A Minibinder on the Helical Face of a TNase-Like Domain

The surface covered by the binder was a mixed one. At its center a target helix presented two phenylalanines beside acidic and polar groups, and a second helix added an isoleucine and an asparagine. Around them lay a lysine on a strand and several loops, one carrying an acidic pair followed by a tyrosine. Such a surface asks for nonpolar side chains in some places and for charge or hydrogen bonding in others. The target was a TNase-like domain-containing protein from Pedobacter sp. Leaf41; domains of this family are related to staphylococcal nuclease, an enzyme that cuts nucleic acids.

Target sequence: MISCSDSGNPKIKSSNQKGKVVAVKDGDTIEILTSTNETIIIRLAEIDCPEKKQPFGQKAKQFTSDFCFGKFVEIIGNKKDRYGRTLAFVFDEYRNNLNEILVNNGLAWQYVAHSKSEILKKLEKEARNAKLGLWIDENLTPPWQWRKIRINR

The binder was a minibinder of 67 residues, which met the target mainly through its second and third helices.

Starting binder sequence: MLSLSDEGLKRLAREIFRYLKRKAKRESGGNLSALNPLKRIIIKIIDKIYGEEAARKVMYYYYSSYQ

Predicted starting complex, target first:
């Protein structure tokens, strides 16, 4: 399947993997069990959910759990980060994109350091304009800044 | 049989969310993810009656009901 050809947009055509979600570690991190009985930790590509102790962190985790825990998902992406997590977009069986849905519900930022996606940019703008989730309060610290504050104390 | 409008699909998704939320409170301490197998059955019925695109939209709107 081929959609918009923008390099920042996810495409569903190659390196697809499927697995059952056996753990949700936080809003942007899940663990899947593949058909070969391999366990893979997935980090949702191009977005950043609030940290567990940040406002909306538990809501983002619960949302991701409700989306996918105990269900089969399809992932697009095969790059690994320095922690060995697979960077991917996660889709349910009807091809709803979890990464996009989290952003559009105000439960994640587009992670602009790693994303040029026009789709995610638009969805975040929509969530901001509708004051959904995170955007009810204009003064929230992004997770990448939140992590720096805690690391540098 | 009539197809559902986009607004009808949104309404259906909200009713499914309310039903599952209430059931989760009775049966799993409010844990909606424990009802994911039931949610899948419901969505497959919608797929059969109204088609795949309708099922996709209902699931999309279902997740918008968290607000």
């Amino acid at each position: 399947m081929i959609s918009c050809s923008d390099s920042g947009n996810p495409k569903i055509k190659s390196s697809n993997q499927k697995g059952k979600v056996v753990a949700v570690k936080d809003g942007d991190t899940i663990e899947i069990l593949t058909s070969t009985n391999e366990t893979i930790i997935i980090r949702l590509a191009e977005i950043d959910c609030p940290e567990k102790k940040q406002p909306f962190g538990q809501k983002a985790k619960q949302f991701t759990s409700d989306f996918c825990f105990g269900k089969f998902v399809e992932i697009i992406g095969n790059k690994k980060d320095r922690y060995g997590r697979t960077l991917a977009f996660v889709f349910d069986e009807y091809r709803n994109n979890l990464n996009e849905i989290l952003v559009n519900n105000g439960l994640a930022w587009q992670y602009v350091a790693h994303s040029k996606s026009e789709i995610l940019k638009k969805l975040e703008k929509e969530a901001r304009n509708a004051k959904l989730g995170l955007w009810i309060d204009e003064n929230l610290t992004p997770p990448w800044q939140w992590r720096k504050i805690r690391i540098n104390r | 049989m009539l197809s559902l409008s986009d607004e009808g699909l949104k309404r259906l998704a909200r009713e499914i969310f309310r039903y599952l939320k209430r059931k989760a409170k009775r049966e799993s301490g409010g844990n909606l993810s424990a009802l994911n197998p039931l949610k899948r059955i419901i969505i497959k019925i919608i797929d059969k009656i109204y088609g795949e695109e309708a099922a996709r939209k209902v699931m999309y709107y279902y997740y918008s009901s968290y607000q």

In the target, the central helix supplied Gln62, Phe63, Ser65, Asp66, Phe67 and Cys68, and the second helix Ile101 and Asn105. Lys71 was the strand lysine, and the loops contributed Phe69, Asp92, Glu93, Tyr94, Asn96, Leu132 and Gly133. All structures and all effects on binding described here were computed by a predictive model; none was measured at the bench. Each variant was compared with the incumbent, the best design up to that point.

The first variant carried the mutations Arg40His, Ala55Leu and Tyr63Gln. Their combined predicted effect was strongly unfavorable for binding, and the incumbent was kept. In the incumbent, binder Arg40 formed a salt bridge with target Glu93, Ala55 lay against Tyr94, and Tyr63 rested on Phe63, Phe67 and Ile101. The variant's own placement was not predicted reliably, so its new contacts are unknown. One plausible factor was the loss of an aromatic ring at position 63, where the target is nonpolar, but the three mutations were not separated.

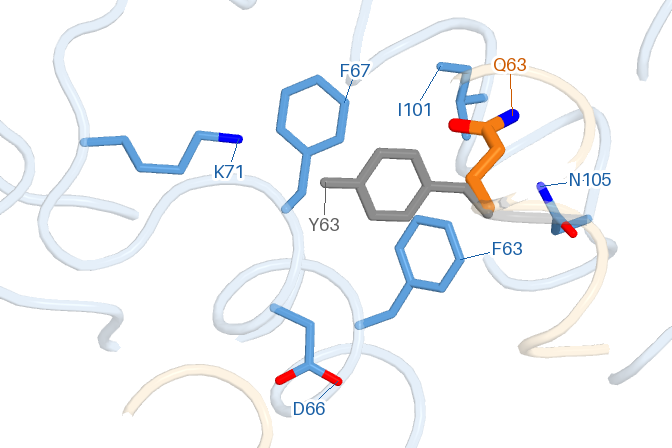
Tyr63Gln laid onto the earlier design's pose, with the old side chain in gray, the new one in orange, and target residues Phe63, Asp66, Phe67, Lys71, Ile101 and Asn105 in blue. Throughout, dashed lines are the polar contacts of just the one model drawn; the text follows the consensus of the predictions, so the two can differ.

The next variant combined Leu32Arg, Ser33Asn and Tyr63Gln. For the binder in complex with the target, this was predicted to be a strongly affinity-reducing change, and it was set aside. Leu32 and Ser33 sat at the start of the binder's second helix. Leu32 touched target Asp66, while Ser33 touched Ser65 and hydrogen-bonded to Asp66 through its own backbone. Tyr63 held its place on the two phenylalanines and Ile101. The model gave no dependable position for the replacements. Polar glutamine again seemed a poor match for that nonpolar patch, though the other two mutations may have contributed.

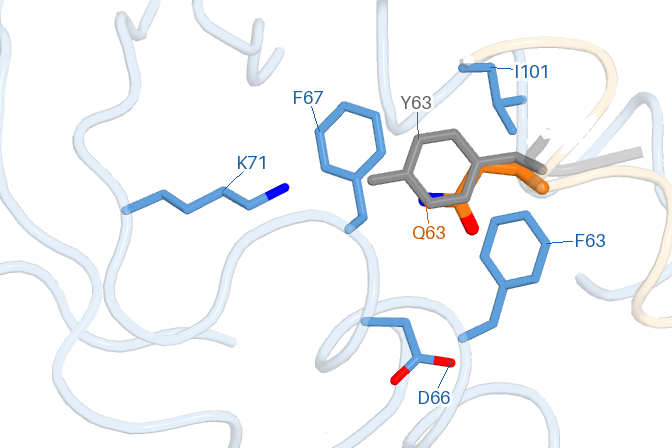
Tyr63Gln beside target residues Phe63, Asp66, Phe67, Lys71 and Ile101.

Glu52Asp was then tried alone, in the binder's third helix. The predicted affinity conferred by Glu52Asp roughly equaled that of the incumbent, which therefore stayed in place. Glu52 had lain against target Tyr94. Asp52 kept that contact and added a salt bridge with Arg95. Both side chains carry a negative charge, which may be why the exchange mattered so little.

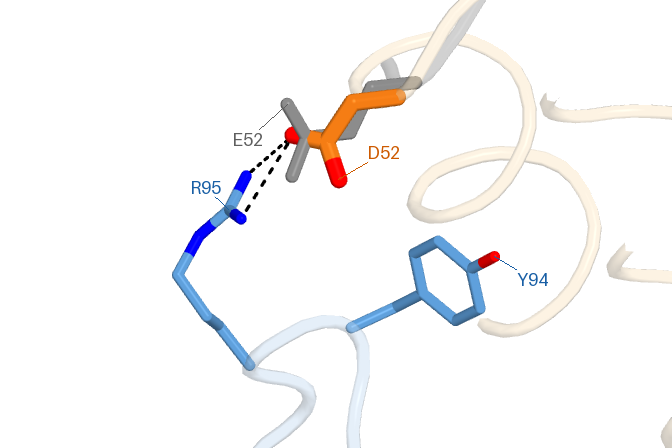
Glu52Asp beside target residues Tyr94 and Arg95.

Another variant joined Asn36Glu and Lys39Asp, in the second helix, to Tyr60Leu in the third. The binder with these mutations was expected to bind the target less avidly than the incumbent, and it was not adopted. The side chain of Asn36 had hydrogen-bonded to the backbone of Ser65, Asp66 and Phe69 while touching Lys71. The side chain of Lys39 had hydrogen-bonded to the backbone of Asp66, despite lying near the like-charged Lys71. Tyr60 had touched Ile101 and hydrogen-bonded to Asn104. The new pose was too uncertain to interpret. Two added acids close to target Asp66 may have been unwelcome, but this variant alone could not assign the loss.

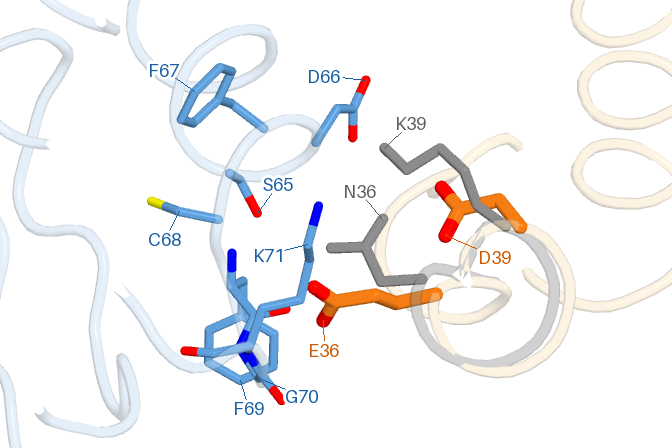
Asn36Glu and Lys39Asp laid onto the earlier design's pose, near target residues Ser65, Asp66, Phe67, Cys68, Phe69, Gly70 and Lys71.

The following variant carried Asp47Glu, Arg56Phe and Tyr60Trp. The predicted outcome for this trio was a loss of affinity, and the incumbent remained. Asp47 had both touched and hydrogen-bonded to target Tyr94. Arg56 had lain against the same tyrosine and used its backbone to hydrogen-bond to Asn96, and Tyr60 had met Ile101 and Asn104. No trustworthy arrangement of the new side chains emerged. Replacing charged arginine with nonpolar phenylalanine may have suited the polar surroundings poorly, but the share of each mutation is unresolved.

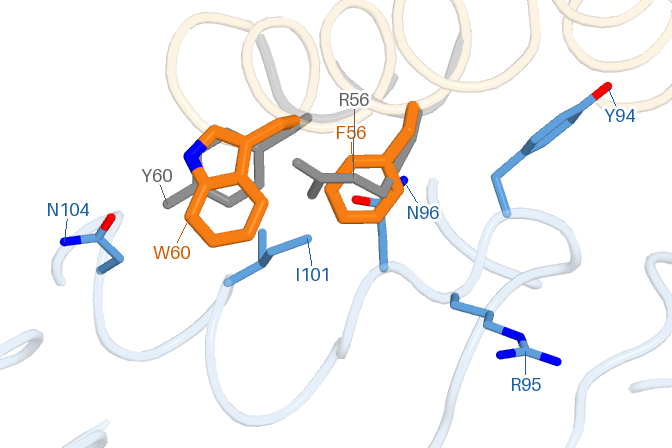
Tyr60Trp and Arg56Phe laid onto the earlier design's pose, with target residues Tyr94, Arg95, Asn96, Ile101 and Asn104.

Position 63 was next changed by itself, with Tyr63Val. In simulations of the complex with the target, the Tyr63Val variant was predicted to bind far less favorably than the incumbent, so tyrosine was retained. Tyr63 had covered target Phe63, Phe67 and Ile101. The valine could not be placed with confidence. Valine is nonpolar, but it is smaller than tyrosine and has no ring, so it probably left much of this patch uncovered. Here the predicted loss belonged to a single mutation.

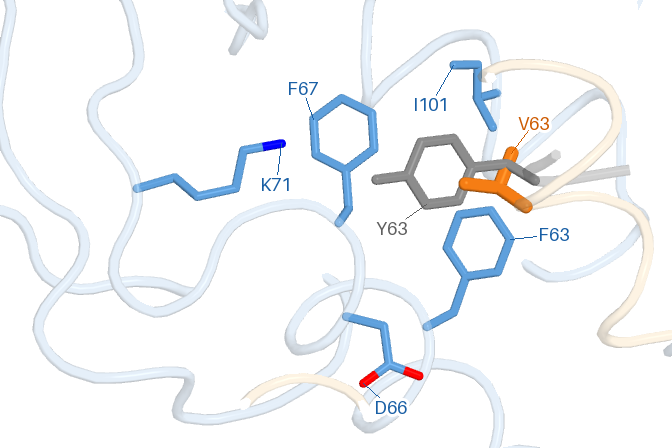
Tyr63Val beside target residues Phe63, Asp66, Phe67, Lys71 and Ile101.

Tyr60Leu was now tested alone. Its predicted effect was strongly favorable for binding, and this variant became the incumbent. Tyr60 had touched target Ile101 and hydrogen-bonded to Asn104. Leu60 gave up that hydrogen bond but still met Ile101, and also touched Asn96. Nearby, Arg56 exchanged its backbone hydrogen bond to Asn96 for one from its side chain. The nonpolar leucine probably suited Ile101 well. The result also cast light on the earlier variant with Asn36Glu and Lys39Asp: because Tyr60Leu was favorable alone, the loss there probably came from the other two mutations.

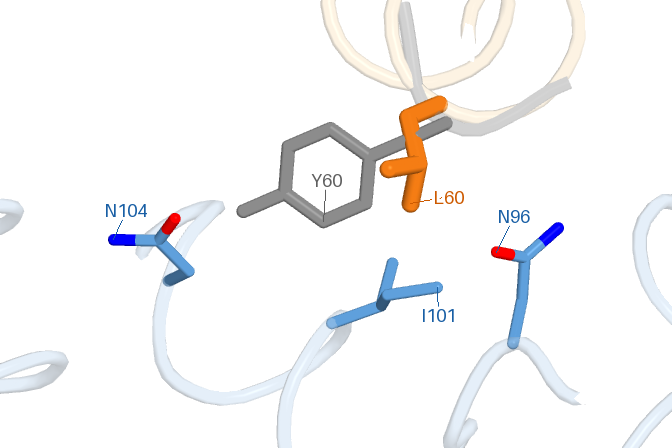
Tyr60Leu beside target residues Asn96, Ile101 and Asn104.

With Leu60 in place, Ala55Trp was introduced in the third helix. For the binder in complex with the target, it was predicted to be a strongly affinity-reducing change, and it was not carried forward. Ala55 had lain directly against target Tyr94. The model offered no firm position for Trp55. Tryptophan is far larger than alanine, and there was probably too little room for it where the small side chain already touched the target.

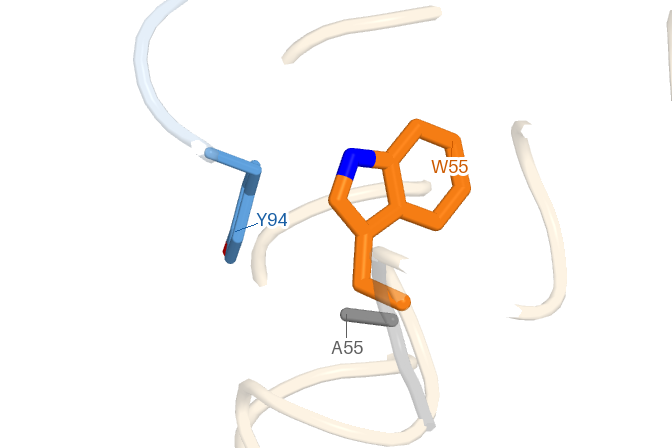
Ala55Trp laid onto the earlier design's pose, beside target residue Tyr94.

A further variant combined Asn36Leu, Ile43Val and Tyr63Lys. The predicted affinity conferred by these mutations trailed far behind that of the incumbent, which was kept. Asn36 had made its hydrogen bonds to the backbone of Ser65, Asp66 and Phe69, Ile43 had touched Tyr94, and Tyr63 had covered Phe63 and Phe67. The new contacts could not be read from an unreliable pose. A charged lysine facing two phenylalanines was a likely liability, though not an isolated one.

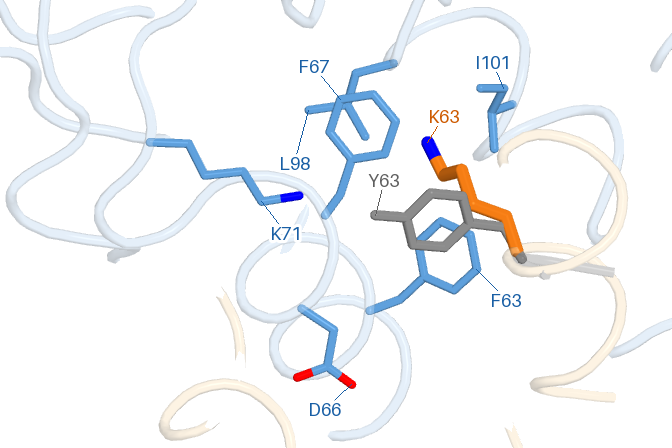
Tyr63Lys laid onto the earlier design's pose, near target residues Phe63, Asp66, Phe67, Lys71, Leu98 and Ile101.

Lys44His, Leu60Asn and Ser64Pro were tried together. The binder with these mutations was expected to bind the target far less avidly than the incumbent, and Lys44, Leu60 and Ser64 were all retained. Lys44 had formed a salt bridge with target Glu93, Leu60 had met Asn96 and Ile101, and Ser64 had made only slight contact with Asn105. The variant's pose was not well determined. Proline tends to disrupt helices, and position 64 lay within one, so Ser64Pro may have harmed the binder's own fold; the other mutations could also have contributed.

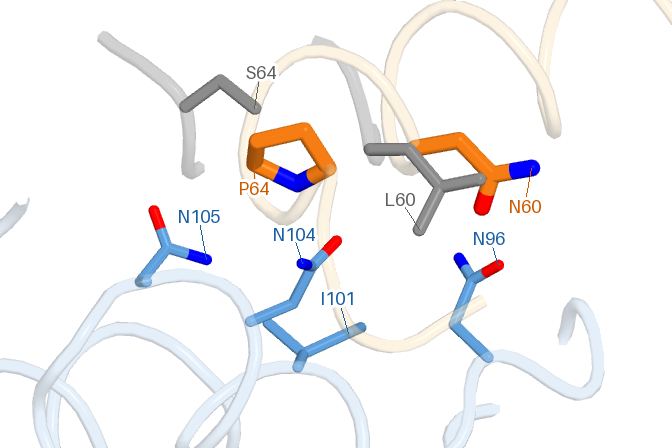
Leu60Asn and Ser64Pro laid onto the earlier design's pose, with target residues Asn96, Ile101, Asn104 and Asn105.

The next trio was Lys39Gln, Arg40Ile and Arg56Ile. The predicted outcome was a large loss of affinity, and none of the three was kept. Lys39 had hydrogen-bonded to the backbone of Asp66, Arg40 had formed a salt bridge with Glu93, and Arg56 had touched Tyr94 and hydrogen-bonded to Asn96. No clear pose replaced these contacts. The trio removed three positive charges from the binder beside a partly acidic surface, a plausible reason for the loss, though it does not show which charge mattered most.

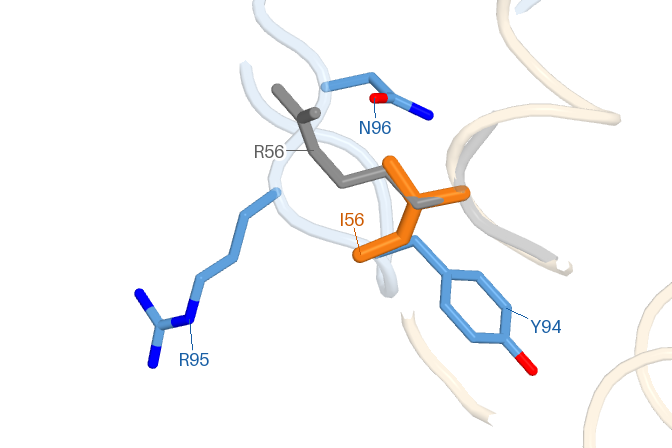
Arg56Ile laid onto the earlier design's pose, beside target residues Tyr94, Arg95 and Asn96.

Ile43Ala, Ile46Val and Asp47Glu, all in the second helix, formed another variant. In simulations of the complex with the target, this variant was predicted to bind more favorably than the incumbent, and all three mutations were carried forward. Ala43 kept the contact with Tyr94 and added a backbone hydrogen bond to it. Glu47 preserved both the contact and the hydrogen bond that Asp47 had made with Tyr94. Residue 46 had no lasting contact with the target before or after. Elsewhere, Arg40 touched Glu93, Tyr63 regained Ile101, and Arg56 returned to a backbone hydrogen bond with Asn96. The smaller alanine may have let the helix settle better against Tyr94, but the gain belonged to the trio.

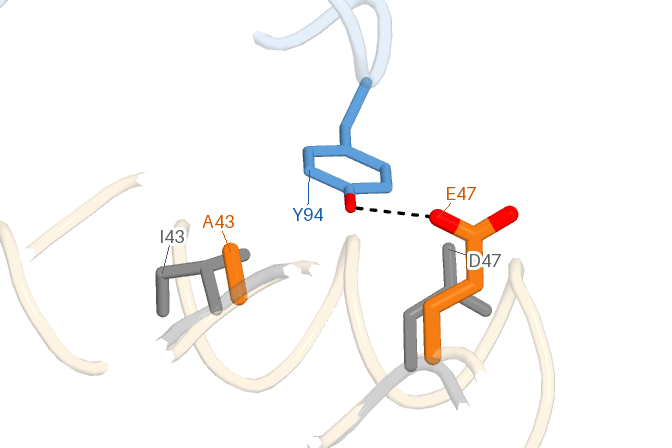
Asp47Glu and Ile43Ala beside target residue Tyr94.

Ser3Lys, in a loop, was paired with Lys44Arg. The predicted effect of the pair was strongly unfavorable for binding, and the incumbent stood. Residue 3 had no lasting contact with the target in either form. Lys44 had formed a salt bridge with Glu93, whereas Arg44 made only slight contact with Tyr94. The hydrogen bond from binder Asn31 to target Gln62 also disappeared. Lysine and arginine are both positively charged, so charge alone does not account for the loss; the missing salt bridge may have contributed.

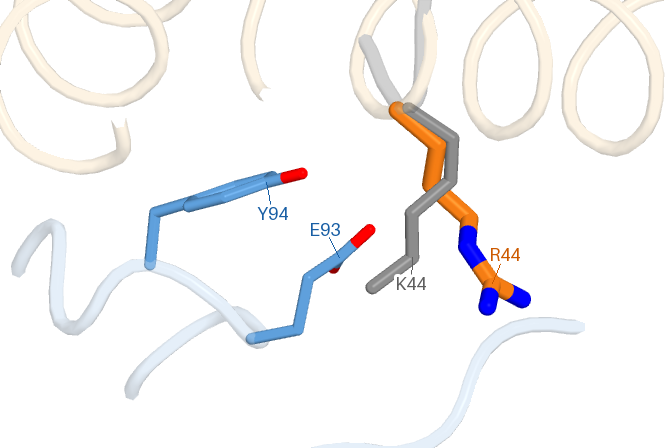
Lys44Arg beside target residues Glu93 and Tyr94.

Gln67Asn was tested alone at the end of the binder chain. For the binder in complex with the target, it was predicted to be a strongly affinity-reducing change, and Gln67 was restored. Locally this was unexpected, since Asn67 kept the contact with Leu132 and gained a hydrogen bond to Asn105. Leu32 also touched Asp66 again. Other contacts vanished, however: Asn31 with Gln62, Arg40 against Glu93 (its salt bridge remained), and Tyr63 against Ile101. These distant losses may have outweighed the local gain.

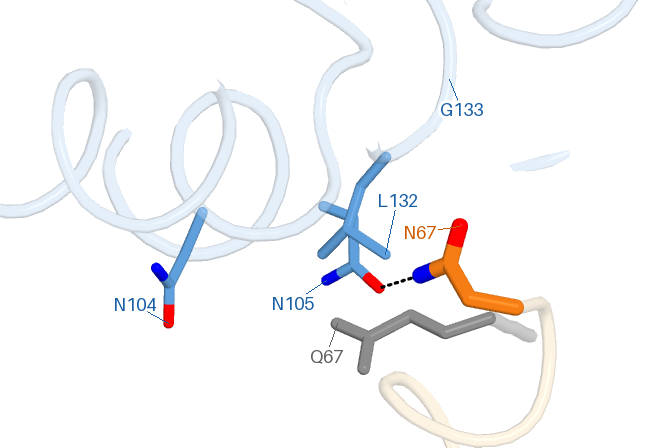
Gln67Asn beside target residues Asn104, Asn105, Leu132 and Gly133.

Glu47Asp, which returned position 47 to its original residue, was combined with Tyr63Phe. The predicted affinity conferred by the pair trailed far behind that of the incumbent, and neither mutation was kept. Glu47 had touched and hydrogen-bonded to Tyr94, and Tyr63 had covered Phe63, Phe67 and Ile101. The new pose was not reliable. Phenylalanine keeps the aromatic ring and lacks only the hydroxyl group, so the loss may reflect that polar group, the shorter acid at position 47, or both.

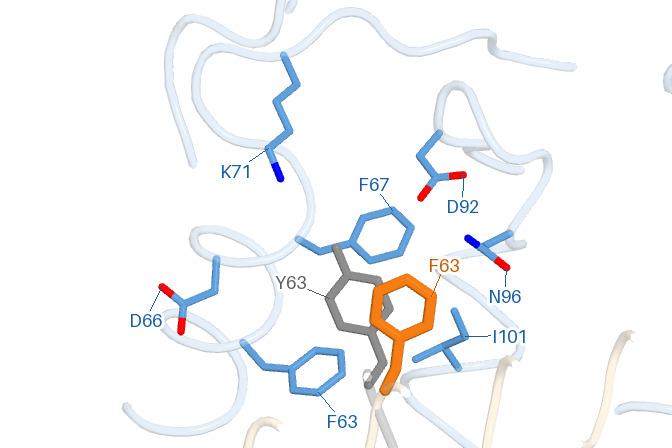
Tyr63Phe beside target residues Phe63, Asp66, Phe67, Lys71, Asp92, Asn96 and Ile101.

Ser3Asp and Asn36Leu came next. The binder with this pair was expected to bind the target far less avidly than the incumbent, and Asn36 stayed. Residue 3 again had no lasting contact with the target. Leu36 touched Phe69 but lost the hydrogen bonds to the backbone of Ser65, Asp66 and Phe69, along with the contact with Lys71. Asn31 lost Gln62, Ser33 no longer lay against Ser65, and Arg40 no longer lay against Glu93. Nonpolar leucine cannot replace asparagine's side-chain hydrogen bonds, which probably explains much of the loss.

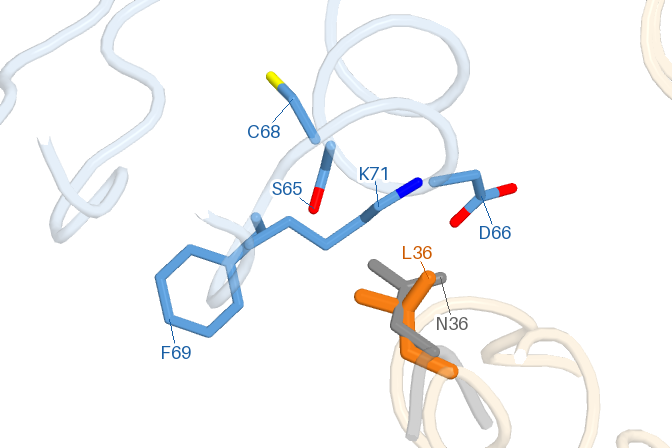
Asn36Leu beside target residues Ser65, Asp66, Cys68, Phe69 and Lys71.

Arg40Glu was then joined to Gln67Asn. The predicted outcome was a gain in affinity, and both mutations entered the incumbent. Asn67 again hydrogen-bonded to Asn105 and touched Leu132. Arg40 had formed a salt bridge with Glu93, but Glu40 placed a like charge near it. Ser33 lost a hydrogen bond to Ser65, and Lys44 lost its salt bridge with Glu93. These contacts do not explain the improvement. Since Gln67Asn alone had been strongly unfavorable, the benefit depended on Arg40Glu being present, at least alongside Asn67.

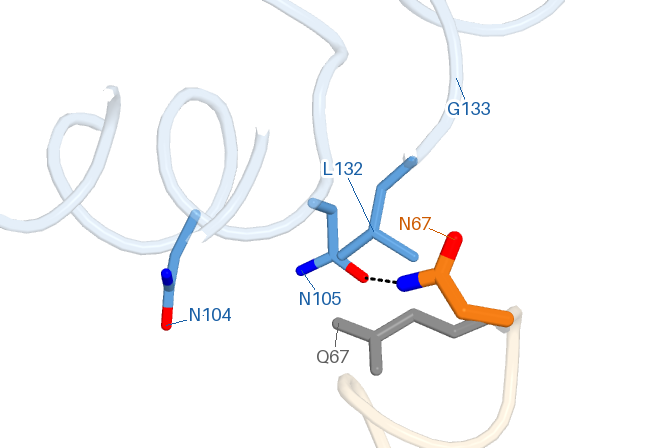
Gln67Asn, here in the variant that also carried Arg40Glu, beside target residues Asn104, Asn105, Leu132 and Gly133.

Tyr66Phe was tested alone near the end of the third helix. In simulations of the complex with the target, the Tyr66Phe variant was predicted to bind less favorably than the incumbent, so Tyr66 was retained. Both side chains touched target Phe63 and Asp66, but only tyrosine hydrogen-bonded to Asp66. Phenylalanine has no hydroxyl group, and the loss of that hydrogen bond probably accounts for the result.

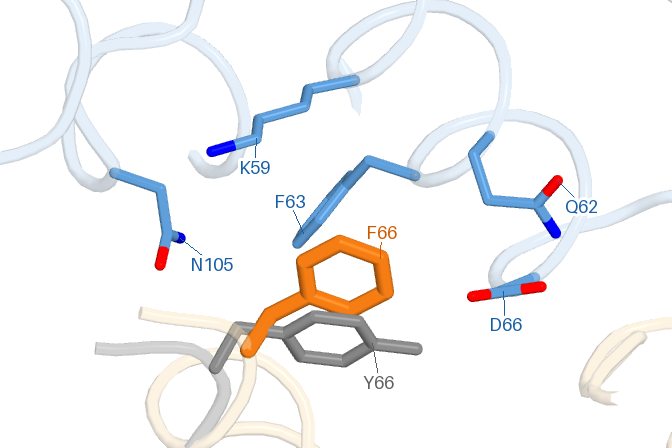
Tyr66Phe beside target residues Lys59, Gln62, Phe63, Asp66 and Asn105.

The best design overall was therefore the variant with Arg40Glu and Gln67Asn, built on the earlier changes Tyr60Leu, Ile43Ala, Ile46Val and Asp47Glu. It was predicted to bind far better than the starting design, with a confidently modelled interface.

Final binder sequence: MLSLSDEGLKRLAREIFRYLKRKAKRESGGNLSALNPLKEIIAKIVEKIYGEEAARKVMLYYYSSYN

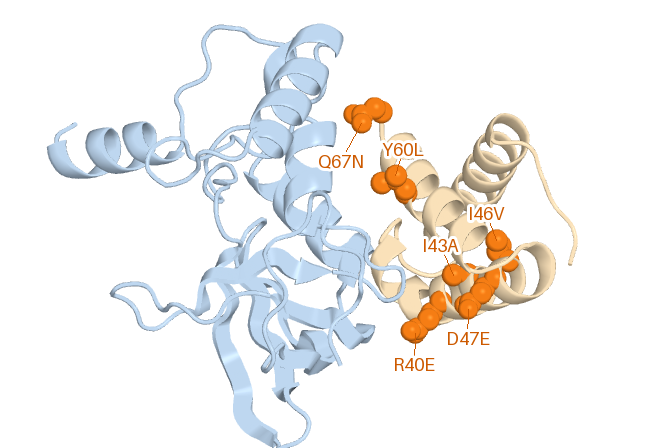
The whole final complex, with the target in pale blue, the binder in pale orange, and the side chains that differ from the start shown as orange spheres.

Taken together, the predictions favored a binder that matched each part of this surface in kind. Over target Phe63, Phe67 and Ile101 they favored tyrosine at position 63. Valine alone was strongly unfavorable there, and glutamine, lysine and phenylalanine appeared only in losing combinations. At position 66 tyrosine was favored over phenylalanine, consistent with a need for both a ring and a hydrogen bond to Asp66. At position 60, near Ile101, nonpolar leucine was clearly favored over tyrosine; tryptophan and asparagine fared poorly, but only alongside other mutations.

Along the edge formed by Ser65, Asp66 and Phe69, the predictions favored a side chain that could hydrogen-bond to the target's backbone. Asn36 did this, and leucine and glutamate there occurred only in losing variants. Lys39 did so too, and its replacements by aspartate and glutamine also lost, though never alone.

Around Tyr94 the predictions favored small side chains where the helices came close. Ala55 was worth keeping, since tryptophan alone was strongly unfavorable and leucine appeared in a losing combination. Alanine at position 43 belonged to a favorable trio with Val46 and Glu47, whose separate shares are unknown. Either acid served at position 52. Arg56 was best left alone, although its phenylalanine and isoleucine replacements were tested only in company.

Charge near Glu93 called for caution. Replacements of Lys44 lost in combination, yet the final design did without that residue's salt bridge and carried Glu40 nearby. Asn67 was favored only together with Glu40, a reminder that a mutation's value can depend on its partners. The predictions advised against polar or charged groups facing the phenylalanines, bulky groups against Tyr94, and the loss of hydrogen bonds to the central helix.